Side-chain replacements in an antibody Fv designed against a DNA methyltransferase

The target is a DNA methyltransferase, or one domain of it: MDEIAVERVLRIVELVPAARVVAYGTVGAVADCSPRYVGRVMREFGSNVTWWRVVNAAGILPPEIFARARIHWEDEGTPHSHDRVERVAFVDVDELDELWRTHGIEPKCG

The starting Fv, numbered sequentially along each chain, is: VH: EVQLVQSGAEVKKPGSSVKVSCKASGYTFTKYFISWVRQAPGQGLEWMGEIDPKSDTTYYAQKFQGRVTITADESTSTAYMELSSLRSEDTAVYYCARLEVLSTVFEYWGQGTLVTVSS VL: NFMLTQPHSVSESPGKTVTISCTRSSGSIITHFVQWYQQRPGSAPTTVIYRYSERPSGVPDRFSGSIDSSSNSASLTISGLKTEDEADYYCQSDDDIDYGGVFGGGTKLTVL

Backbone model:
Amino acid sequence: MDEIAVERVLRIVELVPAARVVAYGTVGAVADCSPRYVGRVMREFGSNVTWWRVVNAAGILPPEIFARARIHWEDEGTPHSHDRVERVAFVDVDELDELWRTHGIEPKCG
Amino acid sequence: EVQLVQSGAEVKKPGSSVKVSCKASGYTFTKYFISWVRQAPGQGLEWMGEIDPKSDTTYYAQKFQGRVTITADESTSTAYMELSSLRSEDTAVYYCARLEVLSTVFEYWGQGTLVTVSS
Amino acid sequence: NFMLTQPHSVSESPGKTVTISCTRSSGSIITHFVQWYQQRPGSAPTTVIYRYSERPSGVPDRFSGSIDSSSNSASLTISGLKTEDEADYYCQSDDDIDYGGVFGGGTKLTVL
Repeated sequence: MDEIAVERVLRIVELVPAARVVAYGTVGAVADCSPRYVGRVMREFGSNVTWWRVVNAAGILPPEIFARARIHWEDEGTPHSHDRVERVAFVDVDELDELWRTHGIEPKCG
Repeated sequence: EVQLVQSGAEVKKPGSSVKVSCKASGYTFTKYFISWVRQAPGQGLEWMGEIDPKSDTTYYAQKFQGRVTITADESTSTAYMELSSLRSEDTAVYYCARLEVLSTVFEYWGQGTLVTVSS
Repeated sequence: NFMLTQPHSVSESPGKTVTISCTRSSGSIITHFVQWYQQRPGSAPTTVIYRYSERPSGVPDRFSGSIDSSSNSASLTISGLKTEDEADYYCQSDDDIDYGGVFGGGTKLTVL
């Protein structure tokens, strides 16, 4: 995978506030890539960033990491039910784009 | 030149399995995903799943979860799609396509493989 | 869990312009790329638009794509219609659940 595009995705994810989450497609819209790409970046490189704040549109994570994510949601006060993060916790495209424009650092070649 | 060449047409009985191959050439096999899409006669396109040949990570449509297995063999630059517990509604042309997920371009498609499931 | 709705068919004369709509039933069009594919009878599909409005190399600029967030829809516009444009056209978009996306039902374009 392209190292610059990977780093852009990860930097955007790190801007998601505590107690909030984003859908893969919302990250992709700001990072200018597909939700497929975001999902693959999170699977291969996400362990060192706030991965529990990136969920699918239903507010769900893969079952194998769900229990670990729930600990983080409880610690942060993220609105959730027994099996998903609730809609109220989601950061939309406009909010995430503003966070990126205000606080983001575009990765550079080299 | 990029090519995706699929295995030939198959006739199968209900309850059996089919495995379609997709041989890639003209590019670095592990650089792109291979997606599988089917089309029943007179119907539209239906995405089934895909594989990252570098990591062997697979992604499946929920409709096919549990019945489809997608694999890749880096040494032969070949992807495979296996569909089990076949029914008559699985009669379709099965396509492989090369996906560049960052740009989402499906510029290269295989020729299609007709799988007929008949009683 | 979402649908992409296309008209079943459209027709128009050579030299004219046609627009094919693709309406997303749930989730926002602006967060999920829309691709457009052309399929002629007996052939595999080919990509004519990706990422809402980008053209692959070799696709003529009379093919264009757009989105309208207020109607939650995408559109494929073909200007200067040629008889060779007669084909089935499919939109496709992704969601976070299936990752590979959902195709629209397809639109048969007839050039009369």

All structures and effects on binding described here are computed predictions, not laboratory measurements.

The first candidate carries light I97L, replacing a CDR-L3 isoleucine that only grazes target Asn56. Predicted binding is greatly improved, and the replacement is kept. Leu97 packs against Asn56, probably because branching farther from the backbone gives a better fit. Elsewhere, heavy Ser55 and Tyr59 gain hydrogen bonds to target Glu44.

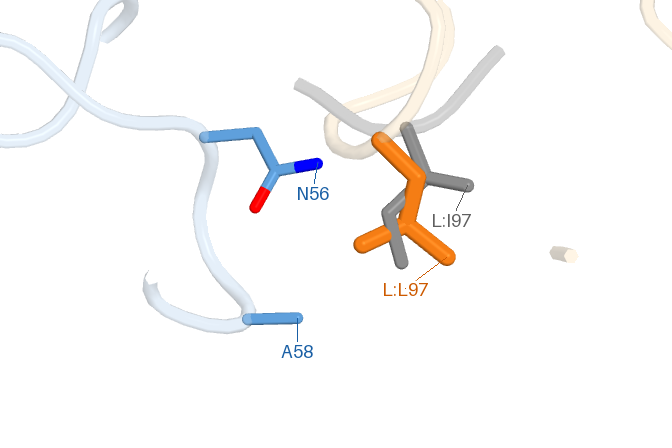
Light I97L beside target Asn56 and Ala58, with the old side chain gray, the new one orange and target residues blue. Dashes in these pictures mark polar contacts in a single prediction; a bond that most other predictions lack is treated as absent in the text.

Heavy E50Y and light D96N replace a glutamate that forms salt bridges with target Arg36 and Arg40 and an aspartate lying against target Ala57. The candidate comes out far behind the best design so far in the prediction. It cannot be placed reliably on the target. Losing a charged partner for the arginines is a plausible cause, although neither replacement is tested alone.

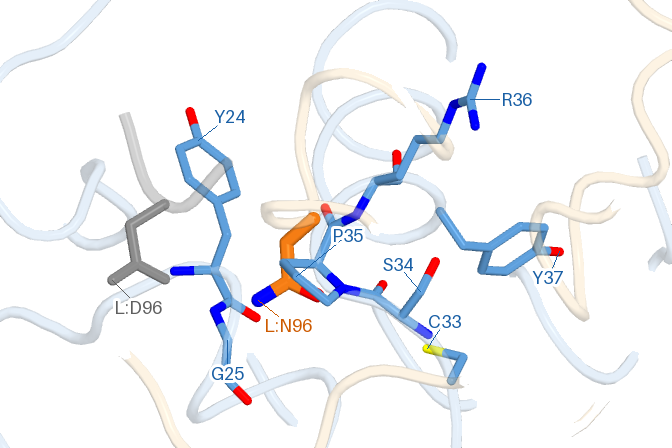
Light D96N laid onto the earlier pose, near target Tyr24, Gly25, Pro35 and Arg36.

In the next candidate, heavy T57K changes a threonine touching target Arg43 and Glu44, and light D94Q an aspartate paired with target Arg36. Predicted affinity decreases sharply. No dependable binding arrangement emerges. Both replacements make the binder more positive, which probably suits this arginine-rich helix poorly.

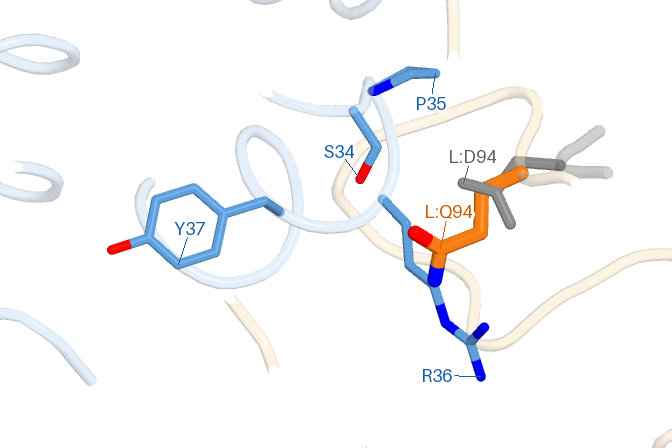
Light D94Q laid onto the earlier pose, near target Ser34 to Tyr37.

Heavy Y59E is combined with light L97H. The tyrosine lies along target Arg40 and Arg43 and hydrogen-bonds to Glu44, while the leucine meets target Asn56. The predicted effect is strongly negative. Both new side chains make only marginal contact, suggesting that an added acid near the arginines cannot make up for the lost packing.

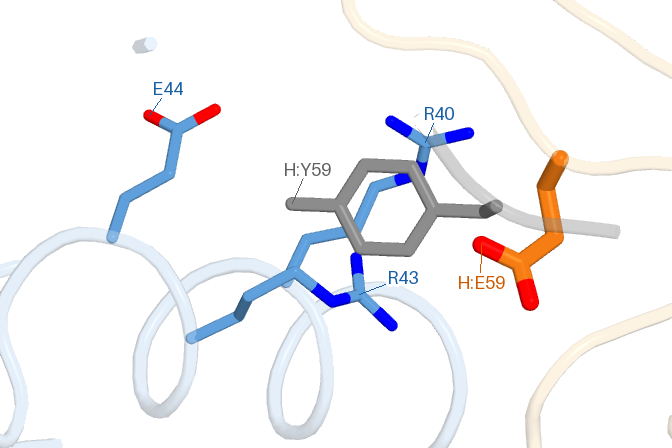
Heavy Y59E with target Arg40, Arg43 and Glu44.

Heavy T57F and light D94I again replace the threonine beside target Arg43 and Glu44 and the aspartate paired with target Arg36. This candidate is much less likely to bind, by the model, and its position is uncertain. It shares the loss of light Asp94 with the earlier pair, which implicates that salt bridge, but both also lose heavy Thr57.

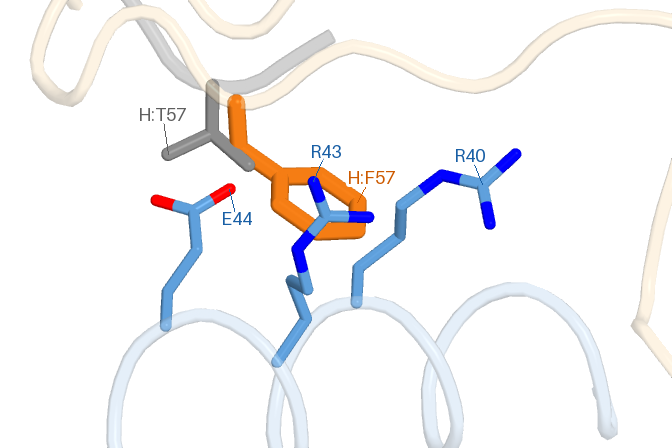
Heavy T57F laid onto the earlier pose, near target Arg40, Arg43 and Glu44.

Light L97S puts a small polar residue in place of the leucine against target Asn56. Predicted binding is reduced. Ser97 makes no lasting contact, and several heavy-chain contacts rearrange. Among leucine, isoleucine, histidine and serine, only leucine packs against Asn56, so both size and shape seem to matter.

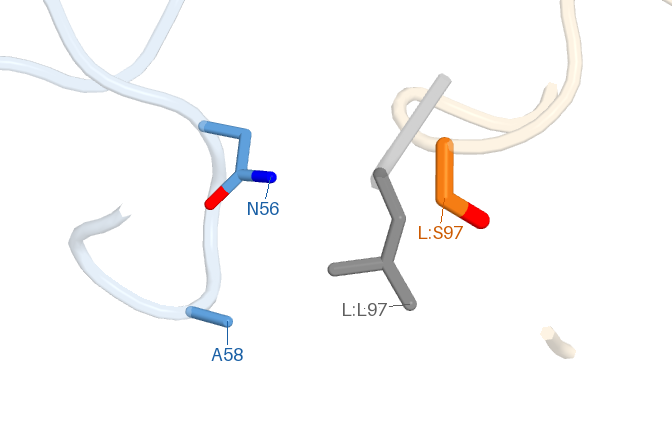
Light L97S with target Asn56 and Ala58.

Heavy F106K replaces a CDR-H3 phenylalanine that hardly reaches target Arg36. Predicted affinity decreases greatly, and no reliable complex forms in the model. So slight a contact does not explain the result. The ring may support the loop or the pairing of the chains, or Arg36 may repel the lysine.

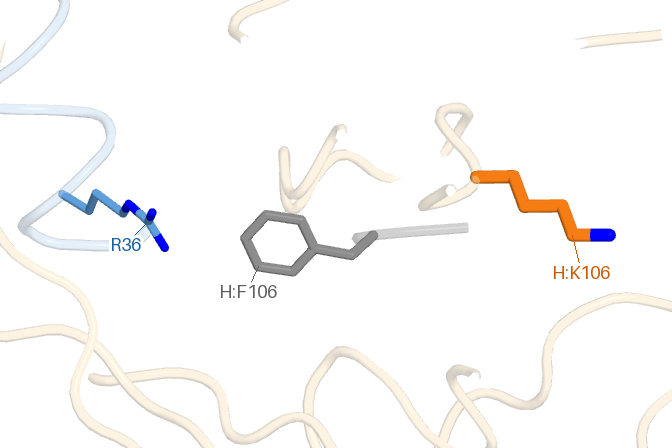
Heavy F106K laid onto the earlier pose, near target Arg36.

Heavy Y59L and light F33H exchange the tyrosine contacting target Arg40, Arg43 and Glu44 and the phenylalanine covering target Cys33 and Ser34. The prediction puts this candidate far behind. Its placement is too uncertain to assign contacts, though poorer packing at either site could be responsible.

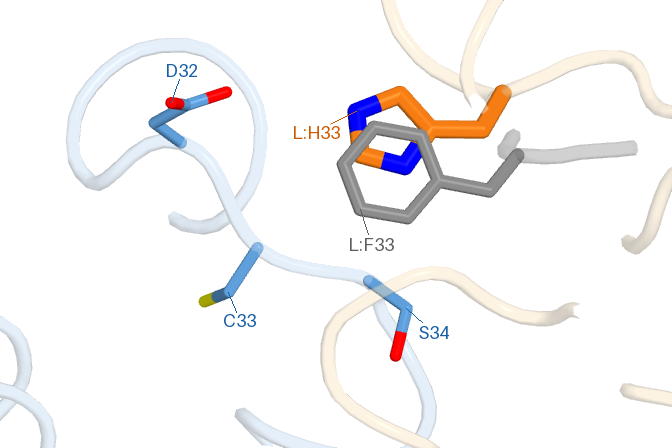
Light F33H with target Asp32, Cys33 and Ser34.

Heavy F33P removes a ring resting on target Arg40, and light I30R replaces an isoleucine with no stable target contact. Predicted binding is improved, and both replacements join light Leu97 in the best design so far. The binder shifts: light Arg30 packs against target Val93 and forms a salt bridge with target Asp94, while heavy Pro33 only brushes target Arg36 and Arg40. Heavy Asp52 takes over the Arg40 salt bridge from heavy Glu50 and is no longer close to the like charge of target Glu44. Better charge pairing at either site may explain the gain.

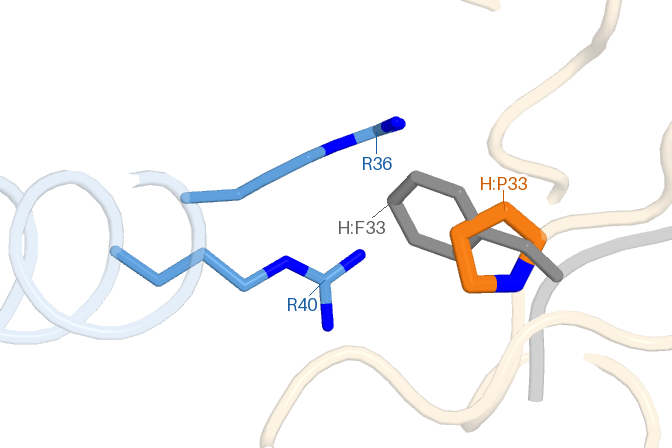
Heavy F33P near target Arg36 and Arg40, with the old binder laid onto the new pose.

Light T31L and F33L alter CDR-L1, where the threonine touches target Gly25 and the phenylalanine target Cys33 and Ser34. A large decrease in predicted affinity follows. Leu31 makes only glancing contacts, Leu33 retains just Cys33, and light His32 loses its packing against target Pro35. The loop appears to fit this surface less closely.

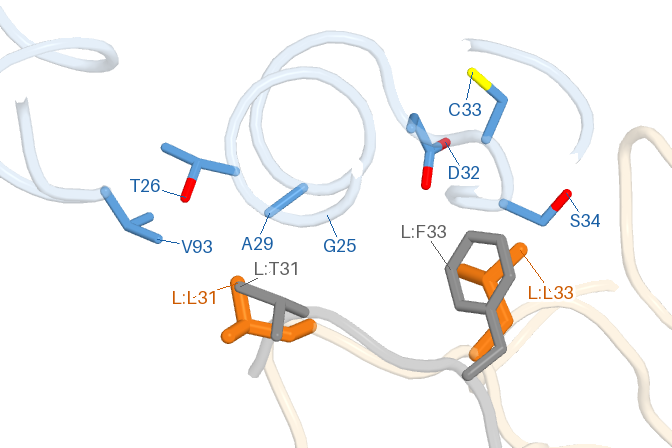
Light T31L and F33L with target Gly25, Thr26, Cys33 and Ser34.

Light T31F and D96N replace the same threonine on target Gly25 and an aspartate that now only skims the target around Tyr24 and Asn56. The predicted effect is negative. The binder adopts a different pose, with Phe31 against target Val6, Leu10 and Phe45. A ring may be too large for the space at Gly25, though the lost charge could also contribute.

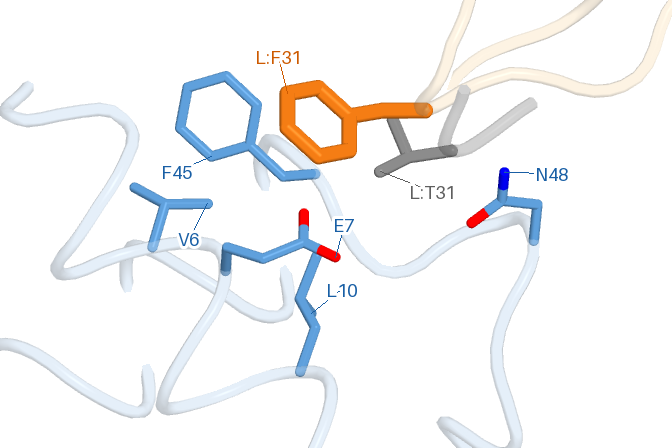
Light T31F near target Val6, Leu10 and Phe45, with the old binder laid onto the new pose.

Heavy P33Y and light R30H change the proline at the fringe of target Arg36 and Arg40 and the arginine engaging target Val93 and Asp94. Predicted binding is greatly reduced. Tyr33 packs against Arg40, whose salt bridge returns from heavy Asp52 to Glu50, and His30 scarcely reaches Val93. Histidine, shorter and mostly neutral, is probably a poor substitute opposite target Asp94.

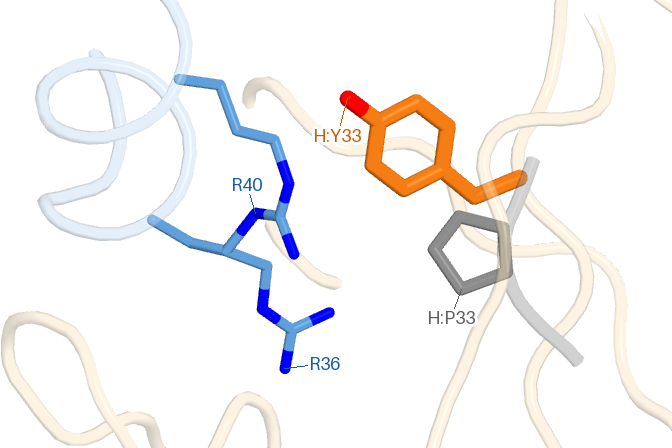
Heavy P33Y with target Arg36 and Arg40.

Heavy P33F is paired with light D94E. The proline lightly touches target Arg36 and Arg40, and the aspartate now only grazes target Pro35 and Arg36. By the model, this candidate is less likely to bind. Yet Phe33 packs against both arginines and Glu94 forms a salt bridge with Arg36, so their contacts do not explain the loss. One possible cost is that heavy Asp52 again lies near target Glu44.

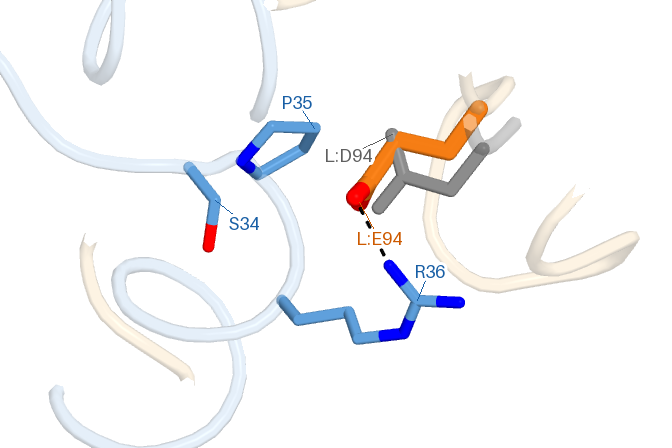
Light D94E with target Ser34, Pro35 and Arg36.

Heavy S55Y replaces a CDR-H2 serine now lacking a steady partner, and light L97I reverts the leucine against target Asn56. The candidate comes out ahead in the prediction, and both replacements are kept. Tyr55 lies across target Arg40, Arg43 and Glu44 and hydrogen-bonds to Glu44, while Ile97 makes no persistent contact. Since leucine was favored earlier, the tyrosine may be outweighing a loss at light position 97, but no candidate isolates it.

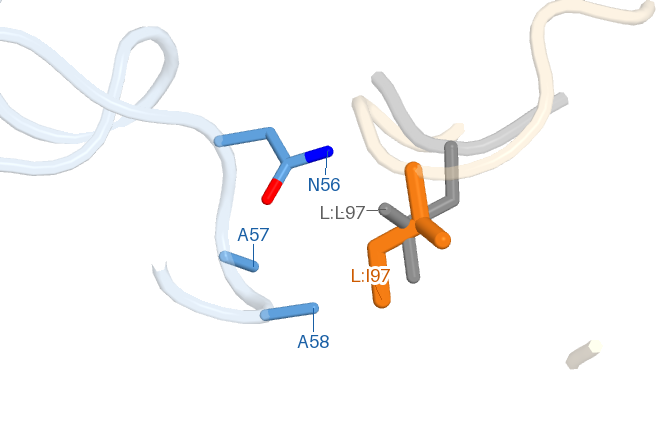
Light L97I with target Asn56, Ala57 and Ala58.

Heavy V101A and L102I alter CDR-H3. The valine packs against target Arg36, Tyr37 and Arg40, the leucine against target Cys33 and Tyr37, and both backbones hydrogen-bond to target Ser34. Predicted binding is essentially unchanged, and the pair is not carried forward. Ala101 loses most contact, whereas Ile102 keeps the leucine's partners and adds target Ala5, and heavy Thr104 gains a hydrogen bond to Ser34. Gains and losses may cancel.

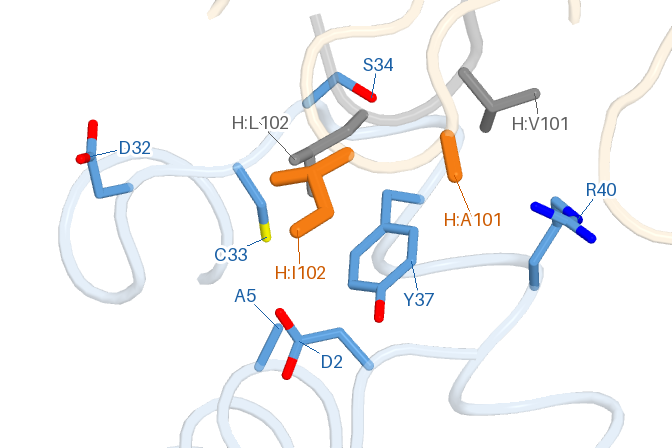
Heavy V101A and L102I with target Ala5, Cys33, Ser34, Tyr37 and Arg40.

The best design overall, far ahead of the start in the prediction, carries heavy F33P, heavy S55Y and light I30R: VH: EVQLVQSGAEVKKPGSSVKVSCKASGYTFTKYPISWVRQAPGQGLEWMGEIDPKYDTTYYAQKFQGRVTITADESTSTAYMELSSLRSEDTAVYYCARLEVLSTVFEYWGQGTLVTVSS VL: NFMLTQPHSVSESPGKTVTISCTRSSGSIRTHFVQWYQQRPGSAPTTVIYRYSERPSGVPDRFSGSIDSSSNSASLTISGLKTEDEADYYCQSDDDIDYGGVFGGGTKLTVL

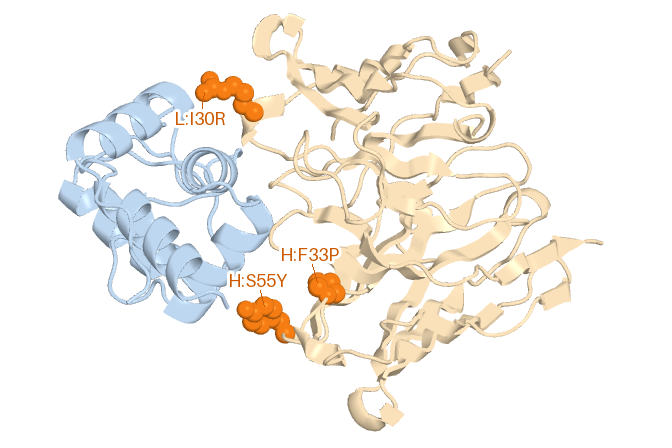
The final complex, with the target pale blue, the binder pale orange and side chains that differ from the start as orange spheres.

The predictions favor a binder that matches this target's charges. Acids at heavy positions 50 and 52 meet target Arg36 and Arg40, while basic heavy Lys54, light Arg30 and light Arg51 meet target Glu44, Asp94 and Asp32, respectively. Packing comes from tyrosine at heavy 55, aliphatic residues at heavy 101 and 102, where some variation is tolerated, and light Thr31, His32 and Phe33 over target Gly25 and Cys33 to Pro35. Proline at heavy 33 is favored together with light Arg30. Leucine does best at light 97 in single replacements, although the final design lacks it.

The predictions disfavor lysine at heavy 106 and serine at light 97. On the evidence of paired replacements, they also disfavor removing acids near the target's arginines, enlarging light Thr31, and replacing heavy Tyr59 or light Phe33.